Client: Which surface of the target, the bacterial bacillithiol system redox-active protein YtxJ, does this antibody Fv cover?

The target sequence is: MPEWKRIVSKEELSALLTRSAEQPVLLFKHSTRCPISAEACREAEAYLSQTPNEQVTYGLIYVVEDREISNEAADKLRVKHESPQAILVKNGQAVWNTSHSRITADALEEVLSN

The starting design is: VH: QVQLQESGPGLVKPSETLSLTCTVSGFSISRDQLHWVRQAPGKGLEWLGVINGNGQTIYNTPFTSRLTISVDTSKNQFSLKLSSVTAADTAVYYCARGGFTDEWHWGQGTLVTVSS VL: EIVLTQSPDFQSVTPKEKVTITCRASQSVGRLLHWYQQKPDQSPKLLIKHRRTLESGIPSRFSGSGSGTDFTLTINSLEAEDAATYYCQQDKSGKVTFGQGTKLEIK

Computed backbone of the complex, before any changes:
Amino acid sequence: MPEWKRIVSKEELSALLTRSAEQPVLLFKHSTRCPISAEACREAEAYLSQTPNEQVTYGLIYVVEDREISNEAADKLRVKHESPQAILVKNGQAVWNTSHSRITADALEEVLSN
Amino acid sequence: QVQLQESGPGLVKPSETLSLTCTVSGFSISRDQLHWVRQAPGKGLEWLGVINGNGQTIYNTPFTSRLTISVDTSKNQFSLKLSSVTAADTAVYYCARGGFTDEWHWGQGTLVTVSS
Amino acid sequence: EIVLTQSPDFQSVTPKEKVTITCRASQSVGRLLHWYQQKPDQSPKLLIKHRRTLESGIPSRFSGSGSGTDFTLTINSLEAEDAATYYCQQDKSGKVTFGQGTKLEIK
Repeated sequence: MPEWKRIVSKEELSALLTRSAEQPVLLFKHSTRCPISAEACREAEAYLSQTPNEQVTYGLIYVVEDREISNEAADKLRVKHESPQAILVKNGQAVWNTSHSRITADALEEVLSN
Repeated sequence: QVQLQESGPGLVKPSETLSLTCTVSGFSISRDQLHWVRQAPGKGLEWLGVINGNGQTIYNTPFTSRLTISVDTSKNQFSLKLSSVTAADTAVYYCARGGFTDEWHWGQGTLVTVSS
Repeated sequence: EIVLTQSPDFQSVTPKEKVTITCRASQSVGRLLHWYQQKPDQSPKLLIKHRRTLESGIPSRFSGSGSGTDFTLTINSLEAEDAATYYCQQDKSGKVTFGQGTKLEIK
């Protein structure tokens, strides 16, 4: 069963972006200080607790505690920072993103479906 | 394992303030949410409110004028204050951790009786 | 405000019977509906999260189904230890709510 992997270094982020050429990466930016981000986290966890796409790597960025990594992701992927935010990465490029209350289990299933 | 323990007076007089503390161990208070839930004798579960590590709160609507939930991060403690209590506030009070992991970890509960 | 209405409020059951408890939400909660079991003098215990995912250590005779507004908890061969009160819970909105509870007793 896929689990969230917290990204704690720029080197880990870079490695995931490189590996996104082989296996898509879903990055989830979360703020532990934001109620809307907490709702988005519950939606994301609901997606993973059922039939998630097992060919996707699920990365978690804590935007306050790991701000340097959050900024690096926005810079490298050229996606304006939002919190909460979900970004689908393929071939080192952001191919989809959404933020705030639009992050739902149904939205994640739709974008990550085979 | 996450552990939560409720504490406070078991008896409170009508019109006074009910005050409880939840002491938390085994997790990061700065990243988790803490819920308060109560259960009157023989009745169902009633959610009171939630607080995050920043001290931001959401209260159940009937309690917005009487309820204060707070956090003291230096003591790993969360507090519940319910003002102007009546016999209807007699209940077992639980604290529960819910957060990015979706499993709630519940305290054992503490009975508070409101009586003269 | 999302109201959860359970049915039935009470049921007296015989061991090995199949038991079905329903929970209806006043508006959609998507997949964010959970089931708890509570025995006397104990804290509630999570059985099923996200409508149908069994918690670790919960017997396979328990199952959940549904989505949106209509949800079901099923016990496929009731055992005596399953006598308890069962609650549904939603956490879709920022304000959590519980159903009123369904008490199961053994005949």

Consultant: It covers a helical face and neighbouring strands and loops. Every structure and binding outcome here comes from computation rather than experiment. Numbering is sequential along each chain, without an antibody scheme. I mark antibody residues as heavy or light, so all others are the target's. Each mutant is compared with the reference, the best design so far.

Client: What happens with heavy R31Q and light S93Q?

Consultant: Predicted binding is about the same, so the start remains the reference. Heavy Gln31 avoids a like charge near Arg6 but gives up packing against Tyr62, while light Gln93 adds a backbone hydrogen bond with Arg42. These effects may cancel.

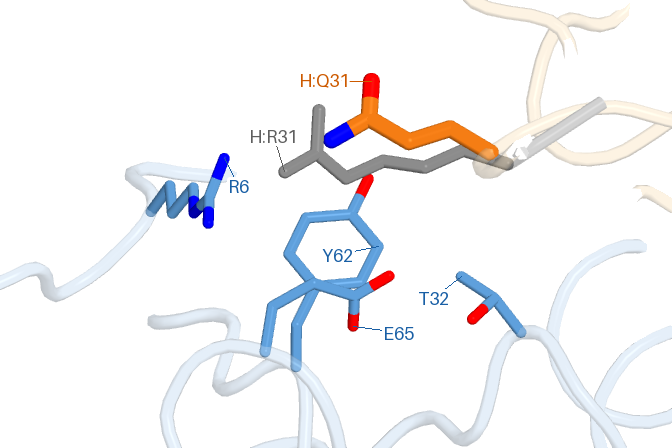
Heavy R31Q, with the old side chain gray, the new one orange, and target Arg6, Thr32, Tyr62 and Glu65 blue. The close-ups each come from a single predicted structure, whose polar contacts are dashed; the description keeps to bonds found in a majority of the models.

Client: And light R31Y with light K92S?

Consultant: This mutant is predicted to bind far more weakly. In the reference, light Arg31 forms salt bridges with Asp106 and Glu109, and light Lys92 with Glu43. Removing both positive charges may be costly, but the mutant cannot be placed reliably.

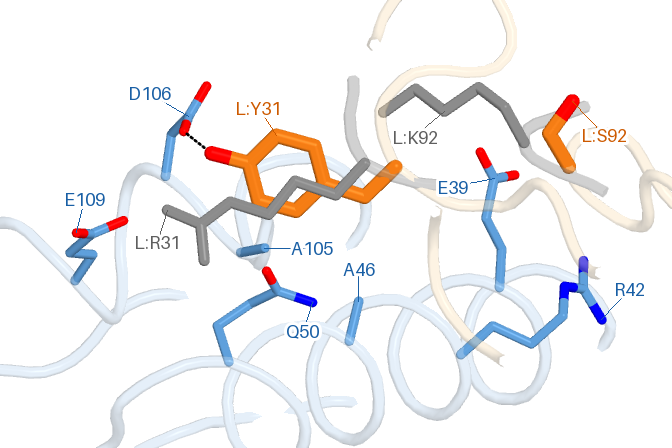
Light R31Y and K92S, with target Glu39, Arg42, Gln50, Asp106 and Glu109.

Client: How about heavy R31K with heavy N54M?

Consultant: Predicted binding is weaker. Heavy Arg31 rests against Tyr62, and heavy Asn54 only grazes Thr32 and Arg33. The mutant's position is uncertain, so contacts do not explain the loss.

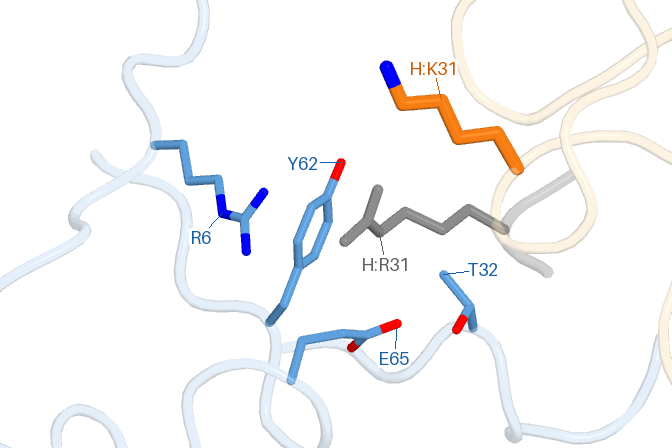
Heavy R31K beside target Arg6, Thr32, Tyr62 and Glu65.

Client: What do heavy F100I and light T53V do?

Consultant: The mutant is predicted to bind more tightly and becomes the reference. Heavy Phe100 lies against Trp4, Cys41 and Leu60, and the smaller isoleucine keeps Cys41. Light Val53 trades threonine's hydrogen bond to the Ser49 backbone for packing against Ser49 and Gln50, while light Arg52 gains a hydrogen bond to Gln50. Either mutation could be responsible.

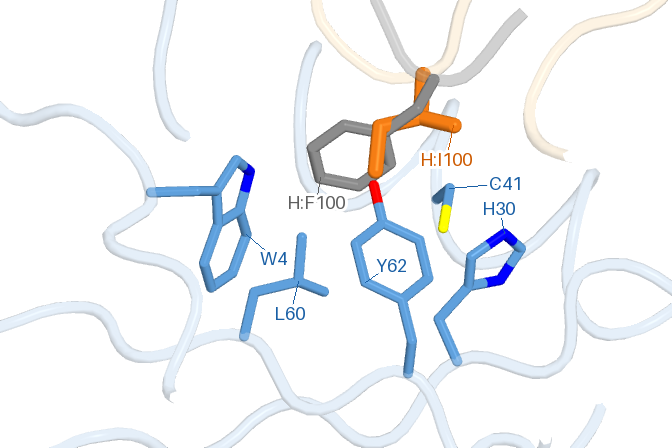
Heavy F100I among target Trp4, His30, Cys41, Leu60 and Tyr62.

Client: And light L32K?

Consultant: Predicted binding is much weaker. Light Leu32 sits against Arg42 and Glu43. Lysine may spoil that fit and repel Arg42, though there is no dependable model of its contacts.

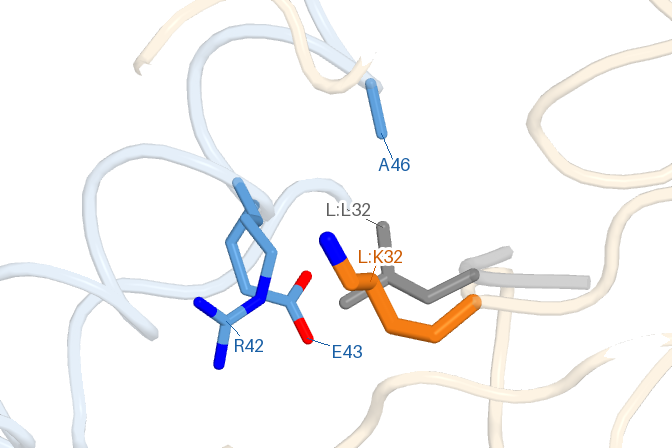
Light L32K laid onto the earlier design's pose, with target Arg42, Glu43 and Ala46.

Client: What about heavy N54G with heavy G98H?

Consultant: Predicted binding is far stronger, and both mutations carry forward. Heavy Gly54 gives up only a faint contact with Arg33. In CDR-H3, heavy His98 reaches Arg42, where glycine has no lasting contact. Heavy Ile58 also gains packing against Pro35, and light Asp91 a salt bridge with Arg42. A closer fit around Arg42 may help, but neither mutation is isolated.

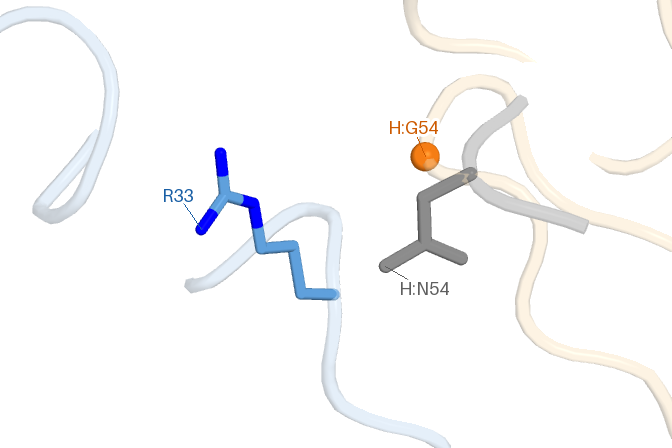
Heavy N54G beside target Arg33.

Client: How does light G94D fare?

Consultant: It is predicted to bind far more weakly. Unlike glycine, the aspartate meets Pro35 and forms a salt bridge with Arg42. However, it lies near negatively charged Glu39, and light Ser93 loses its backbone hydrogen bond with Arg42. In this reference, those costs seem to dominate.

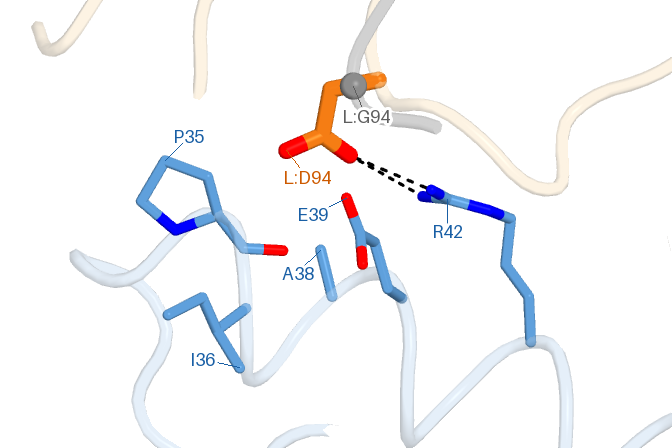
Light G94D with target Pro35, Ala38, Glu39 and Arg42.

Client: And heavy N52D with light R31Y?

Consultant: Much weaker binding is predicted. Heavy position 52 only skims the target either way. Light Tyr31 contacts Ala46, Gln50 and Ala105 and hydrogen bonds to Glu109, but arginine's salt bridges disappear, and light Val53 leaves Gln50. The ring may fit awkwardly, although the heavy mutation could also contribute.

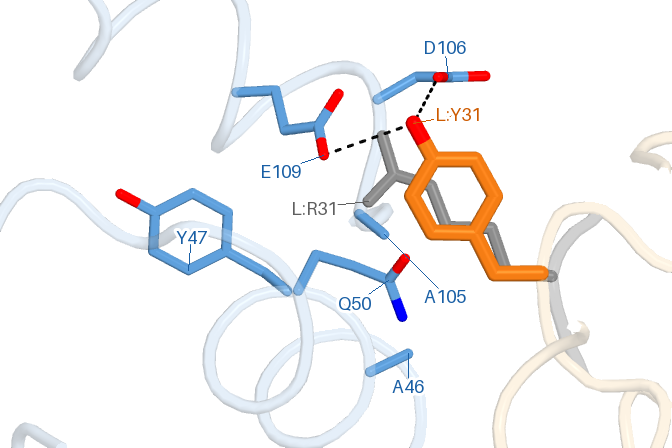
Light R31Y with target Ala46, Gln50, Ala105, Asp106 and Glu109.

Client: What comes of light R31F with light L32T?

Consultant: Predicted binding is far weaker. Light Phe31 touches Gln50 but cannot form salt bridges, and light Thr32 lacks leucine's packing against Arg42 and Glu43. Heavy Ile58 also loses Pro35, and heavy His98 loses Arg42, suggesting that these CDR-L1 changes unsettle the wider interface.

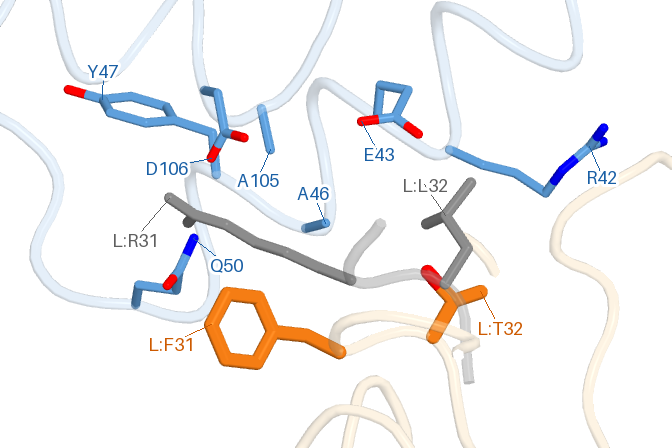
Light R31F and L32T with target Arg42, Glu43, Ala46 and Gln50.

Client: And heavy I100E?

Consultant: This mutant is predicted to bind much more weakly. In the current reference, heavy Ile100 nestles among His30, Cys41, Leu60 and Tyr62. Glutamate replaces that packing with a hydrogen bond to Tyr62, probably too little compensation for putting a charge in a largely nonpolar patch.

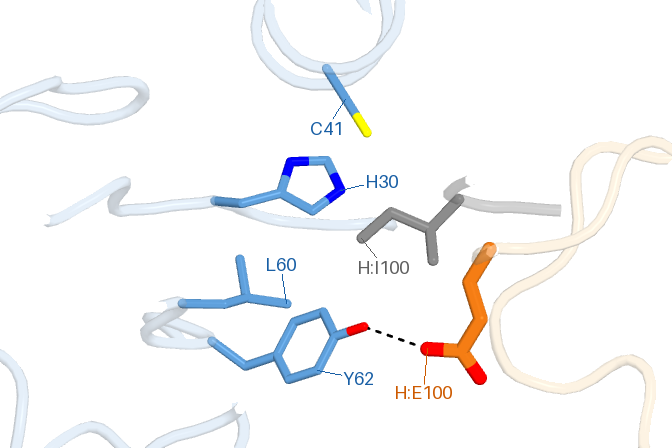
Heavy I100E among target His30, Cys41, Leu60 and Tyr62.

Client: What does light R31L do?

Consultant: Predicted binding is stronger, making this the reference. Leucine settles against Ala46 and Gln50, giving up Ala105 and the salt bridges with Asp106 and Glu109. Those bridges are therefore dispensable in the model, and a modest nonpolar side chain seems to suit this spot better.

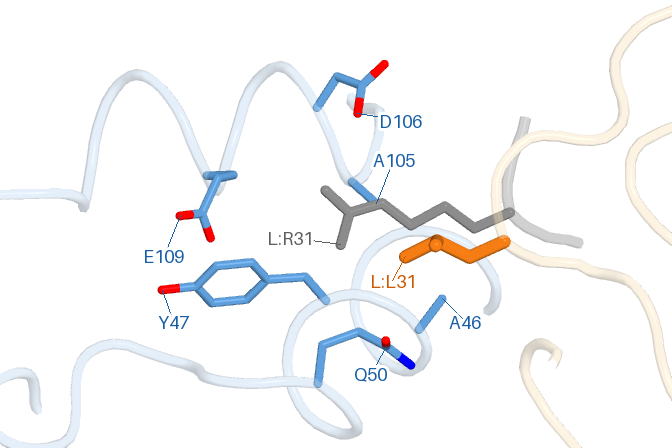
Light R31L with target Ala46, Gln50, Ala105, Asp106 and Glu109.

Client: How about heavy N52W?

Consultant: It is predicted to bind more weakly. Heavy Asn52 lies against Arg33, whereas tryptophan contacts Pro35 and Ala38. Heavy Gln56 loses its Arg33 packing too, which may outweigh a new hydrogen bond from heavy Gln33 to Arg42.

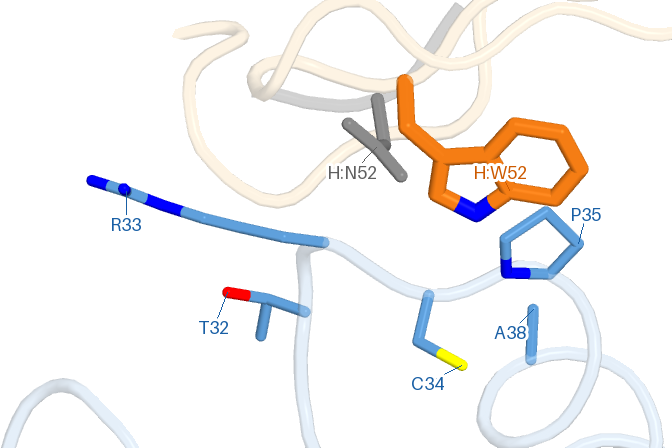
Heavy N52W beside target Thr32, Arg33, Cys34, Pro35 and Ala38.

Client: And heavy R31D with light R52K?

Consultant: Far weaker binding is predicted. Heavy Arg31 rests against Thr32, Tyr62 and Glu65; aspartate loses that packing and puts a negative charge near Glu65. Light Lys52 merely brushes Gln50, where arginine makes a hydrogen bond. Both changes plausibly hurt.

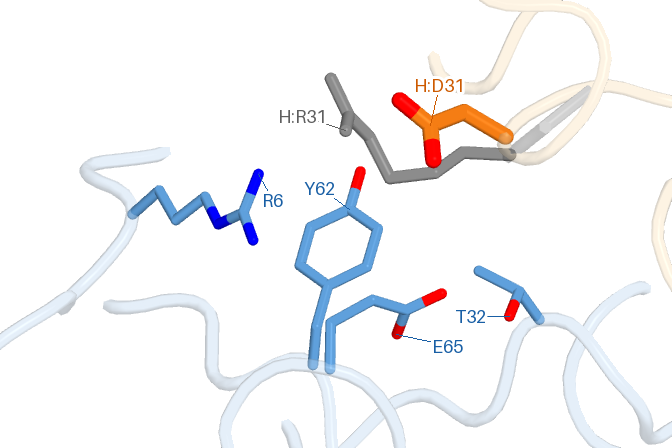
Heavy R31D with target Arg6, Thr32, Tyr62 and Glu65.

Client: What happens with heavy Q56L and light S93N?

Consultant: Predicted binding is weaker. Heavy Leu56 keeps Pro35 but loses Arg33, and the backbone hydrogen bond at light position 93 moves from Arg42 to Glu39. Less contact with either arginine may be the cause, although heavy Asn52 gains a hydrogen bond to the Arg33 backbone.

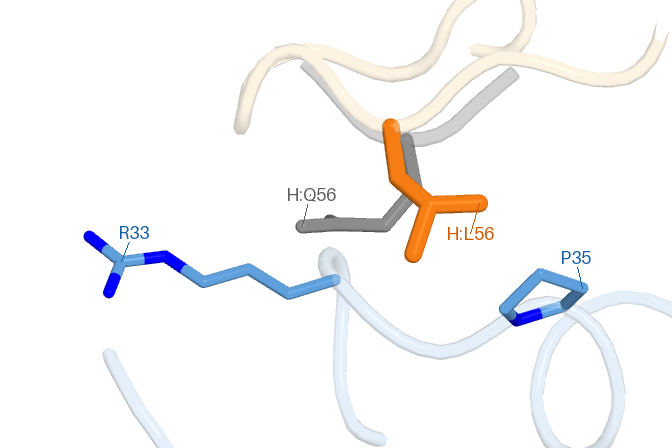
Heavy Q56L beside target Arg33 and Pro35.

Client: What about heavy E103G with light G94D?

Consultant: Predicted binding is essentially unchanged, so the reference stays. Light Asp94 again pairs with Arg42 near Glu39, and light Ser93 again loses its bond. Heavy Gly103 grazes Glu45, and heavy His98 gains a hydrogen bond to it. Removing the glutamate may offset the aspartate's cost, but this reference also differs in having light Leu31.

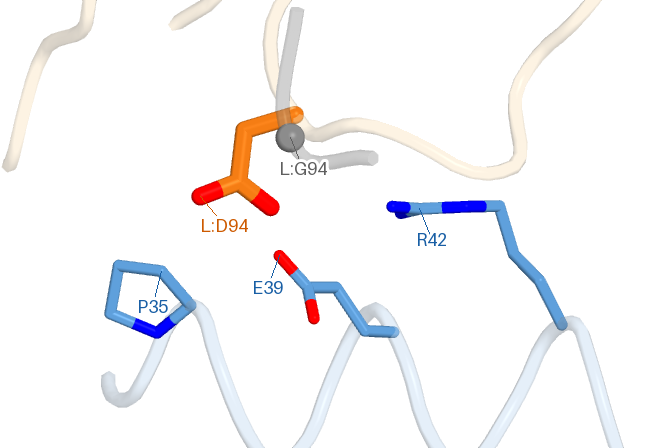
Light G94D with target Pro35, Glu39 and Arg42.

Client: And heavy I100F with heavy E103G?

Consultant: This mutant is predicted to bind about equally well, and neither mutation is kept. Phenylalanine retains Cys41 and Leu60 while exchanging His30 and Tyr62 for Trp4, Phe28, Ala44 and Glu45. Heavy His98 and heavy Thr101 gain hydrogen bonds with Glu45. The patch apparently accepts a ring too, at least alongside heavy Gly103.

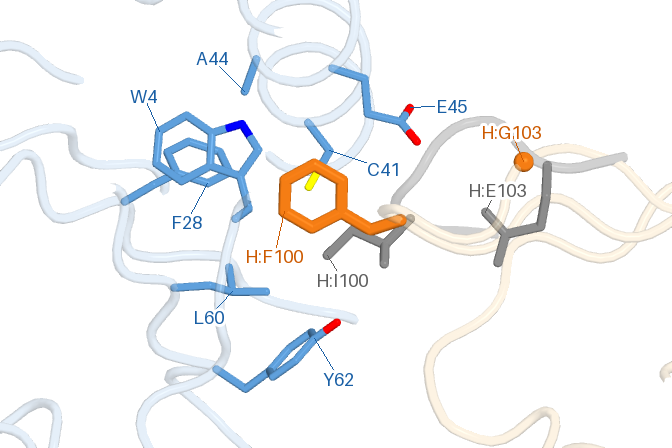
Heavy I100F and E103G with target Trp4, Phe28, Cys41, Glu45, Leu60 and Tyr62.

Client: Which design ranks best overall?

Consultant: The one carrying heavy N54G, G98H and F100I with light R31L and T53V. It is predicted to bind far more tightly than the start, and its interface is modelled with confidence.

Its sequence is: VH: QVQLQESGPGLVKPSETLSLTCTVSGFSISRDQLHWVRQAPGKGLEWLGVINGGGQTIYNTPFTSRLTISVDTSKNQFSLKLSSVTAADTAVYYCARHGITDEWHWGQGTLVTVSS VL: EIVLTQSPDFQSVTPKEKVTITCRASQSVGLLLHWYQQKPDQSPKLLIKHRRVLESGIPSRFSGSGSGTDFTLTINSLEAEDAATYYCQQDKSGKVTFGQGTKLEIK

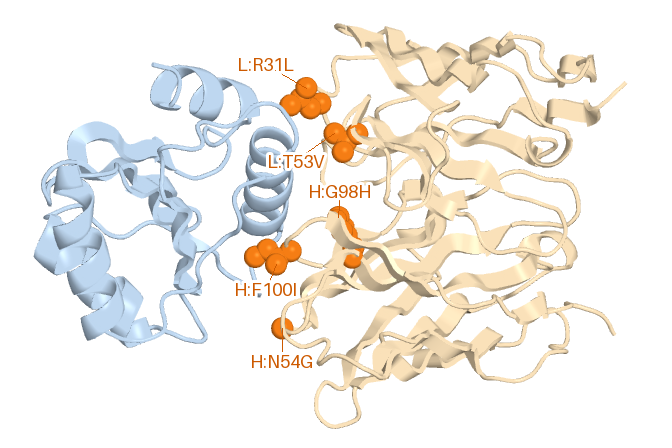
The whole final complex, with the target pale blue, the binder pale orange, and side chains that differ from the start as orange spheres.

Client: So what does this target want from a binder?

Consultant: The predictions favor a hydrophobic side chain at heavy position 100, against Cys41 and Leu60, and leucines at light positions 31 and 32, along the helix. They favor surrounding Arg42 with heavy His98, light Asp91 and light Ser93, and meeting Ser49 and Gln50 with hydrogen bonds from light His50 and light Arg52, beside a compact light Val53. Heavy Asn52 and heavy Gln56 cover Arg33, and light Lys92 complements Glu43. Several of these preferences rest on paired mutations or contacts alone.

The predictions disfavor glutamate at heavy position 100, lysine at light position 32 and tryptophan at heavy position 52. Less certainly, they disfavor aromatic rings at light position 31 and acidic side chains near Glu65 or Glu39. Overall, they favor well-fitted packing, and an added salt bridge or hydrogen bond does not reliably make up for what it displaces.